The target is a PPOX class F420-dependent oxidoreductase from Catellatospora, possibly one domain of the full protein.

Target sequence: MPSVADLPFGNYLLLTTFRRDGRAVPTPVWAVRDGADIVVWTVSDSGKVKRLRRSSKVTISDCDVRGKVTGPTIPARARLMDAPATAAVRELLIKKYGLLGRITLWGSRVRRGVDGTVGVRITDPAAPRTP

The binder was a nanobody, numbered here sequentially along its chain.

Starting design: QVQLVESGGGLVQPGGSLRLSCAASGFSLSNYLVNWYRQVPGQGLEWVTSIFANGNTNYADSVKGRFTVSRDNPKSTVSLQMNSLKPEDTGVYYCMALNERRAGDYHWGQGTQVTVSS

A model of the two together, with the target as the first chain:
């Protein structure tokens, strides 16, 4: 079965969260691989974080910078990380995106403060497969 | 009873064609995207193509130009036309339907065997 560990992606991942009424809200995000998992860094006070606090069920896809899907869309579980875990994954972002990663992290920190961003760890869904 | 069933597999010579079908029963595919995967024994699943609820499609580079995916929402089916088949296209083909409007709502088929051999 396809898993998060096997999903190829480049510089962007399309992370789709769902509103209470079921409406899909796709967002292209910077993402890095951490072993079998994918880690996303995002703004703490955002619609996607609010939706993730309600439900960890998401879909993910490889995408370009504009959010155009460039591979399969798979189900996944996305869980918000606490502050120590978020800090630990920022180095992965900097390693992947270099100077742009540092500028983006610094700019977000200036606008939102140290706790203004949060990491999101993406893993395989717990839901059973159909027969 | 809700299920997703692939059909249309078989034995074909290199250069030949097959048309696979992915049929939903007990539910409508109209809000679902459908992924096609294939699996060669001893290897993991390989993504082949996707068709979204709105009809947009994406293809893996290995099948682009040879395979065409289409949907027929009134019949709750998705079809995969496979042309110019090669031995490396051999495998069990699975469809997976994923609801674009409801998180965690997805279904797998049981697979259909495609064998491309001289």
């Amino acid at each position: 079965m396809p898993s998060v560990a096997d999903l190829p992606f480049g510089n962007y991942l399309l992370l789709t969260t769902f509103r209470r009424d079921g409406r899909a809200v796709p967002t292209p995000v910077w993402a890095v691989r951490d072993g079998a998992d994918i880690v996303v860094w995002t703004v703490s006070d955002s619609g996607k974080v609010k939706r993730l606090r309600r439900s960890s069920k998401v879909t993910i896809s490889d995408c370009d910078v504009r959010g155009k899907v460039t591979g399969p869309t798979i189900p996944a579980r996305a869980r918000l990380m606490d502050a120590p875990a978020t800090a630990a994954v920022r180095e992965l972002l900097i390693k992947k995106y270099g100077l742009l990663g540092r500028i983006t992290l610094w700019g977000s920190r200036v606008r939102r403060g140290v706790d203004g961003t949060v990491g999101v760890r993406i893993t395989d869904p717990a839901a059973p497969r159909t027969p | 009873q809700v299920q997703l069933v692939e059909s249309g597999g078989g034995l074909v010579q290199p250069g030949g064609s097959l048309r696979l079908s992915c049929a939903a029963s007990g539910f409508s595919l109209s809000n679902y995207l459908v992924n096609w995967y294939r699996q060669v024994p001893g290897q993991g699943l390989e993504w082949v193509t996707s068709i979204f609820a709105n009809g947009n499609t994406n293809y893996a580079d290995s099948v682009k130009g040879r395979f065409t995916v289409s949907r027929d929402n009134p019949k709750s089916t998705v079809s995969l036309q496979m042309n110019s088949l090669k031995p490396e296209d051999t495998g069990v083909y699975y469809c997976m339907a994923l609801n674009e409007r409801r998180a965690g709502d997805y279904h797998w088929g049981q697979g259909t065997q495609v064998t491309v051999s001289s």

The site centred on the target's loop and strand from Val69 to Pro75, flanked by Phe18, Lys57, Thr59 and the N-terminal Met1 and Pro2. The nanobody met it with all three CDRs and several framework residues. Structures and effects on binding alike were computed predictions, not measurements. Each mutation was made on the template, meaning the best design up to that point.

## Trial 1: N58Y

N58Y, in CDR2, was predicted to impair binding. The binder's Asn58 had hydrogen-bonded to the backbone of target Val69, and with tyrosine the complex could not be modelled reliably. A long aromatic side chain probably could not replace the short amide against that backbone.

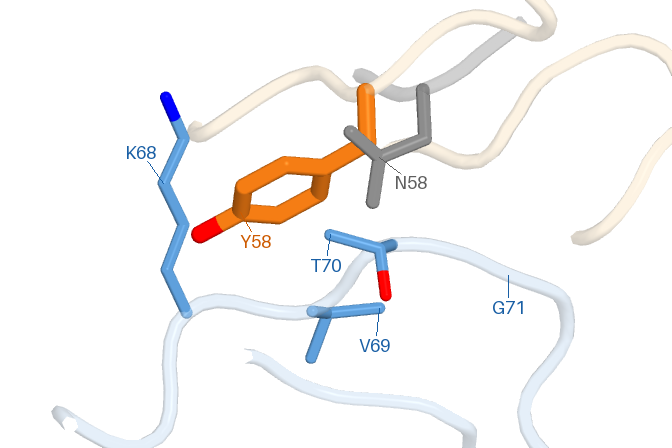
N58Y beside target Lys68 to Gly71, with the old side chain gray, the new one orange and the target's residues blue. Throughout, dashed lines are the polar contacts of just the one model drawn; a bond that most other predictions lack is treated as absent in the text.

## Trial 2: A103Q

A103Q, in CDR3, lowered predicted affinity. The alanine had rested against target Phe18 and Lys57, whereas the glutamine variant had no dependable placement. The spot may be too tight for a longer, polar side chain.

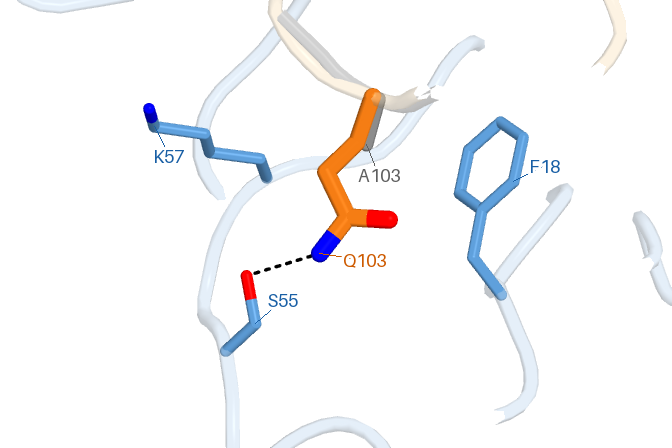
A103Q with target Phe18, Ser55 and Lys57.

## Trial 3: E100P

With E100P, in CDR3, the modelled interface deteriorated sharply. The binder's Glu100 had only grazed target Phe18, Gly22 and Ala24, so lost contacts hardly explain why the binding mode became uncertain. Proline restricts the backbone and may have distorted the loop.

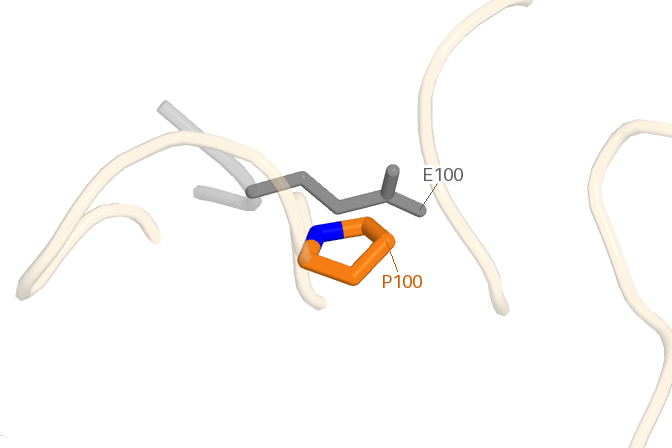
E100P, with no target residue close enough to be drawn.

## Trial 4: Y106W

Y106W, in CDR3, was predicted to improve binding and became the template. Tyrosine had packed against target Pro75; tryptophan kept that contact and also reached Met1, Pro125, Ala127 and Pro128. The larger indole seems to suit this nonpolar patch, since proline rings stack well on aromatic faces. Elsewhere, the binder's Met96 gained contact with Pro75, and its Arg101 no longer sat near the like-charged target Arg23.

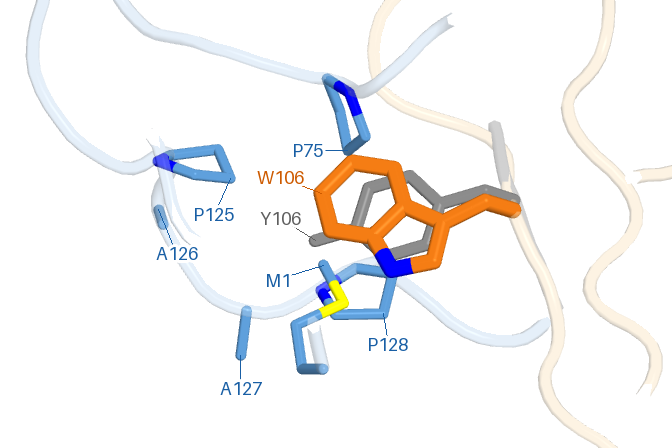
Y106W with target Met1, Pro75 and Pro125 to Pro128.

## Trial 5: L33H

L33H, in CDR1, was predicted to destabilize the complex severely. Leucine had lain against target Thr73, and histidine left no credible docked arrangement. A flat, polar ring was probably a poor substitute for that aliphatic contact.

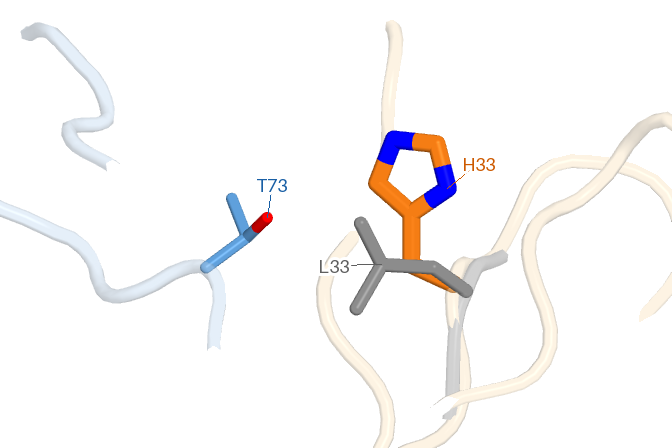
L33H laid onto the earlier design's pose, beside target Thr73.

## Trial 6: L98F

L98F, in CDR3, gave much lower predicted affinity. The binder's Leu98 had nestled among target Thr59, Thr73, Ile74 and Pro75, at the heart of the site. With phenylalanine the nanobody could not be placed with confidence, suggesting that the ring did not fit.

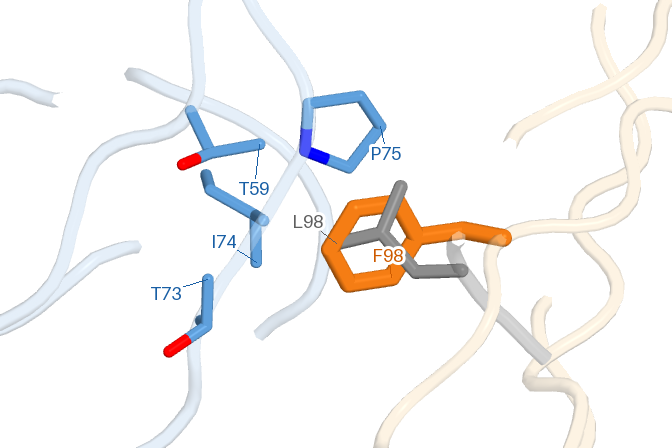
L98F with target Thr59, Thr73, Ile74 and Pro75.

## Trial 7: N58G

N58G was predicted to impair binding greatly. Glycine removed the side chain that had bonded to the backbone of target Val69, and no trustworthy complex emerged. Bulk alone therefore could not account for this position's sensitivity; the amide itself seemed to matter.

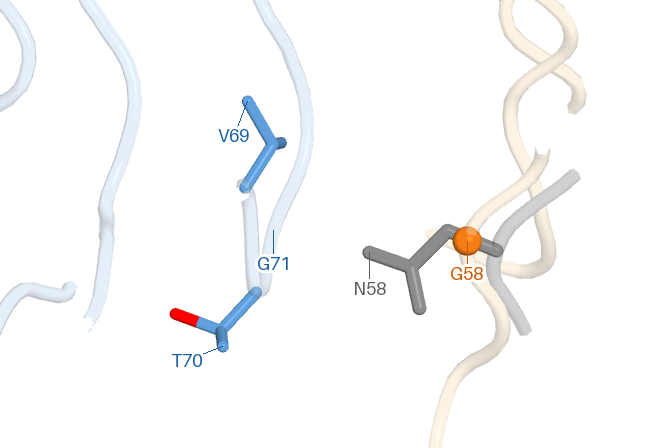
N58G with target Val69, Thr70 and Gly71.

## Trial 8: L33F

L33F made the modelled interface deteriorate badly. Where leucine had packed against target Thr73, phenylalanine left the docking unresolved. Because this ring is nonpolar, the result pointed to shape or size, beyond the polarity of histidine.

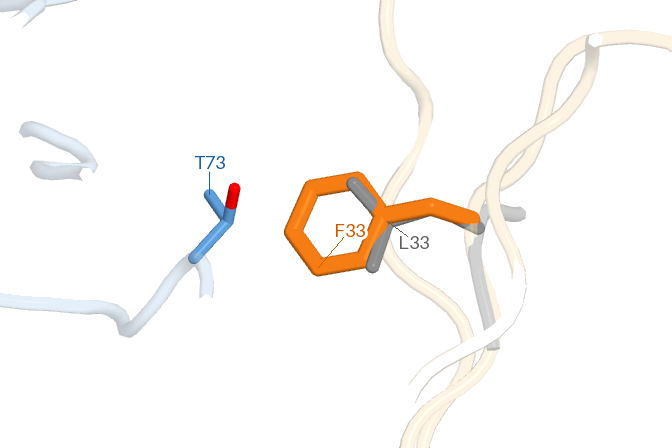
L33F beside target Thr73.

## Trial 9: F52W

F52W, in CDR2, was predicted to destabilize the complex strongly. Tryptophan touched target Val69 as phenylalanine had, but the binder's Leu98 lost target Ile74, and its Trp106 lost target Ala127. The extra bulk may have nudged the nanobody off its seat.

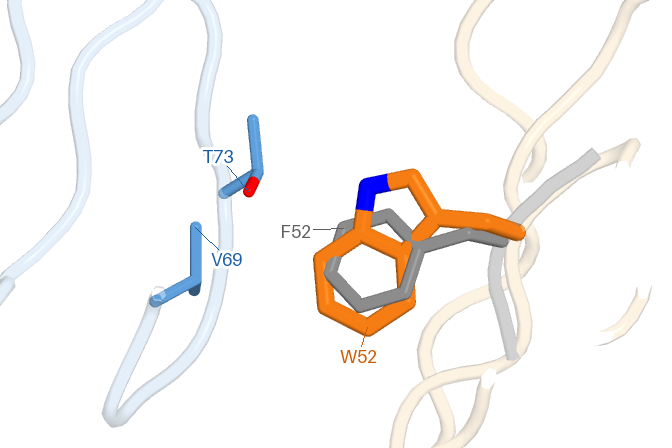
F52W with target Val69 and Thr73.

## Trial 10: L33I

With L33I, predicted affinity was far lower. Leucine's contact with target Thr73 gave way to an uncertain binding mode, although the residues are isomers. Isoleucine branches closer to the backbone, so with both rings also disfavored, the position seemed to need leucine's particular shape.

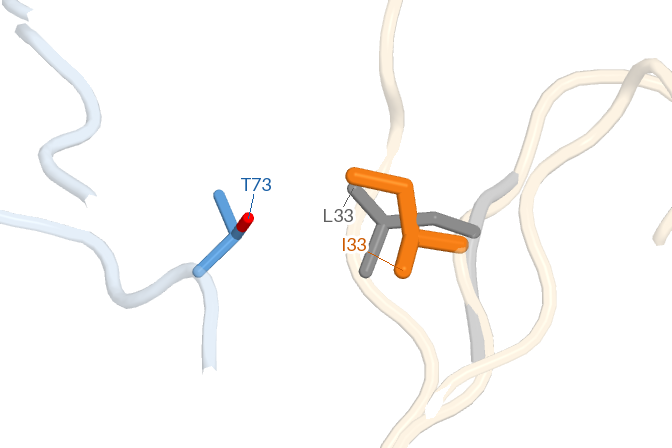
L33I beside target Thr73.

## Trial 11: F52Q

F52Q was predicted to stabilize the complex and was carried into the template. Glutamine only brushed target Val69, where phenylalanine had packed, and the binder's Arg101 returned to the vicinity of target Arg23. These contacts do not explain the gain. Taken with F52W, it suggests that a slimmer, flexible side chain lets the surrounding interface settle.

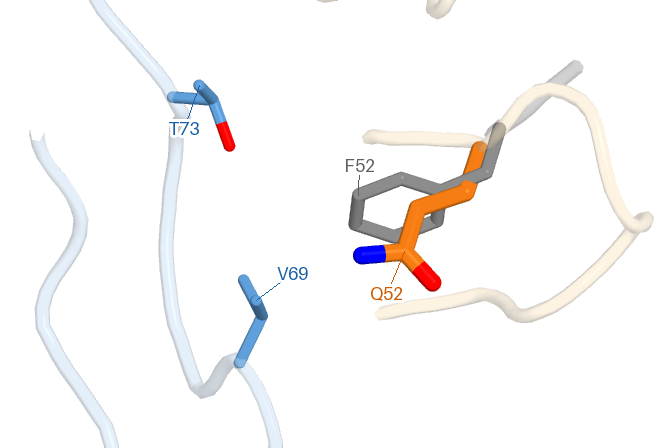
F52Q with target Val69 and Thr73.

## Trial 12: R101S

R101S, in CDR3, left predicted affinity essentially unchanged and was not kept. Serine removed the positive charge near target Arg23 and made only glancing contact with Phe18 and Gly22. Any repulsion was apparently minor, or offset by something else the arginine provided.

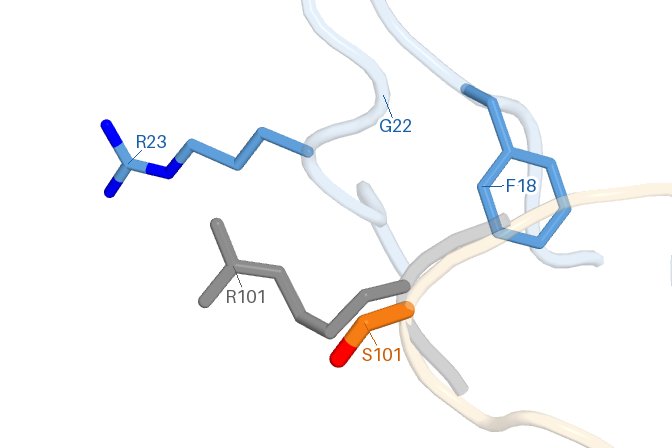
R101S with target Phe18, Gly22 and Arg23.

## Trial 13: L98A

L98A was predicted to impair binding drastically. Leucine had bridged target Thr59 and the Thr73 to Pro75 stretch, and the alanine variant found no convincing orientation. A methyl group probably underfilled a space that phenylalanine had overfilled.

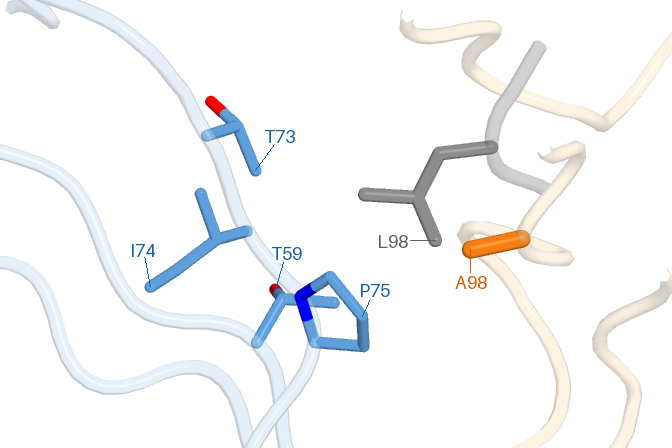
L98A with target Thr59, Thr73, Ile74 and Pro75.

## Trial 14: N58H

The modelled interface deteriorated with N58H. Histidine preserved the hydrogen bond to the backbone of target Val69, but packed against that valine, whereas asparagine in this template had packed against Thr70. The binder's Arg101 also moved clear of target Arg23. The bond alone was apparently not enough, and asparagine's compact geometry probably counted too.

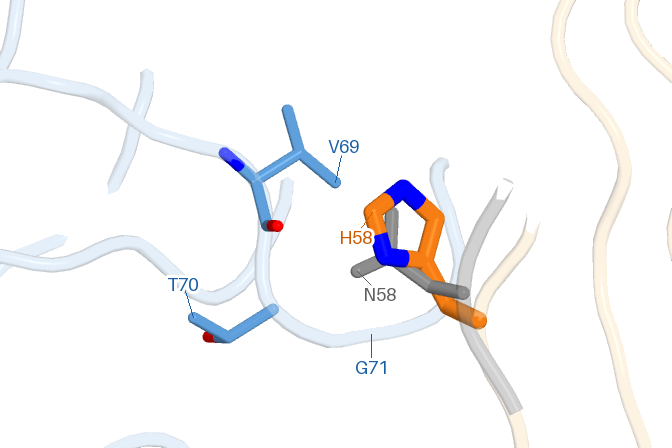
N58H with target Val69, Thr70 and Gly71.

## Trial 15: R102I

R102I, in CDR3, made no appreciable difference to predicted binding, so the template stayed. Arginine had skimmed target Phe18 and Gly22, and isoleucine skimmed only Phe18. Neither side chain appeared engaged enough for its chemistry to matter.

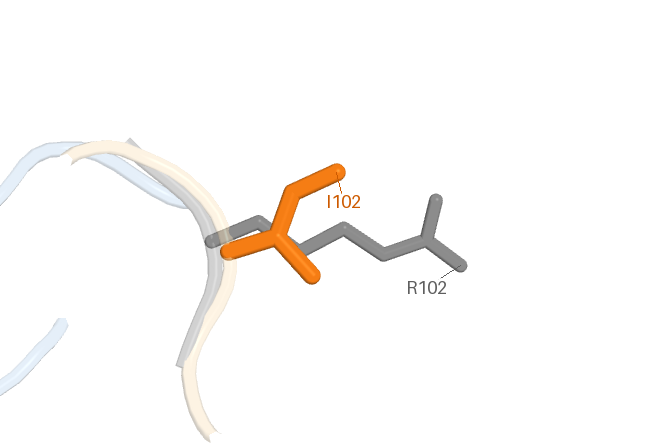
R102I, with no target residue near enough to be drawn.

## Trial 16: G104E

G104E, in CDR3, raised predicted affinity and joined the template. Glycine had scarcely reached target Lys57, whereas glutamate packed against it. The opposite charges may have helped, though the modelled contact was packing rather than a salt bridge. The binder's Asn35 also gained target Pro72, its Ala103 gained target Val58, and its Arg101 drew away from target Arg23.

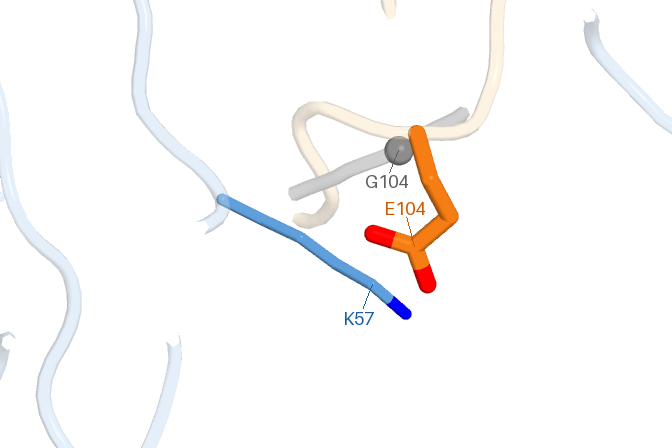
G104E beside target Lys57.

## Trial 17: L98F

L98F, now on the template carrying Gln52 and Glu104, was again predicted to destabilize the complex severely. Leucine had still contacted target Thr59, Thr73, Ile74 and Pro75, and phenylalanine again yielded no reliable arrangement. The intervening mutations had apparently made no room for a ring.

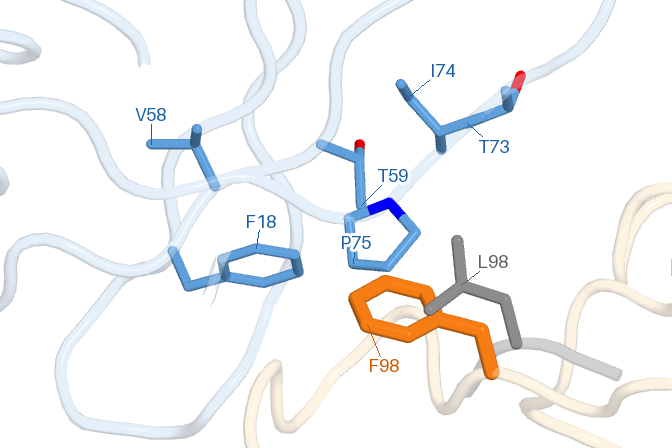
L98F with target Phe18, Val58, Thr59 and Thr73 to Pro75.

## The final design

The best design overall combined Y106W, F52Q and G104E. Its interface was modelled with confidence, and its predicted affinity was far higher than at the start.

Final design: QVQLVESGGGLVQPGGSLRLSCAASGFSLSNYLVNWYRQVPGQGLEWVTSIQANGNTNYADSVKGRFTVSRDNPKSTVSLQMNSLKPEDTGVYYCMALNERRAEDWHWGQGTQVTVSS

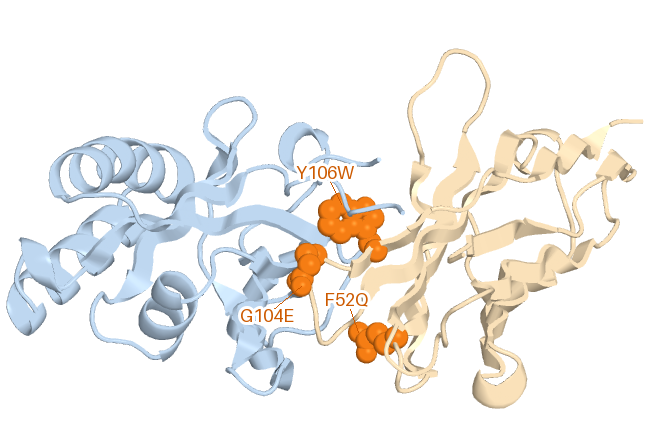
The whole final complex, with the target pale blue, the binder pale orange and side chains that differ from the start as orange spheres.

## What this target wants

The predictions favor a closely fitted core along the target's Val69 to Pro75 segment. On the binder, that means Leu98 against target Thr59 and Thr73 to Pro75, Leu33 against Thr73, and Asn58, which bonded to the Val69 backbone in earlier templates, although that bond was not evident in the final model. The binder's Asn35 and Trp47 also lined this segment, while its Tyr37, Leu45 and Trp108 covered the target's N-terminus; none of these was varied.

Around the core, the predictions favor a large aromatic at binder position 106 for the target's Met1 and prolines, glutamate at 104 beside target Lys57, a small residue at 103 against target Phe18, and glutamine over an aromatic at 52. Binder positions 101 and 102 each tolerated the one substitution tried, though Arg101 ended up hydrogen-bonded to the backbone of target Asp21.

They argue against proline at binder position 100, extra bulk at 52 or 103, and replacing Leu33, Asn58 or Leu98, where even a change as mild as L33I was predicted to be costly.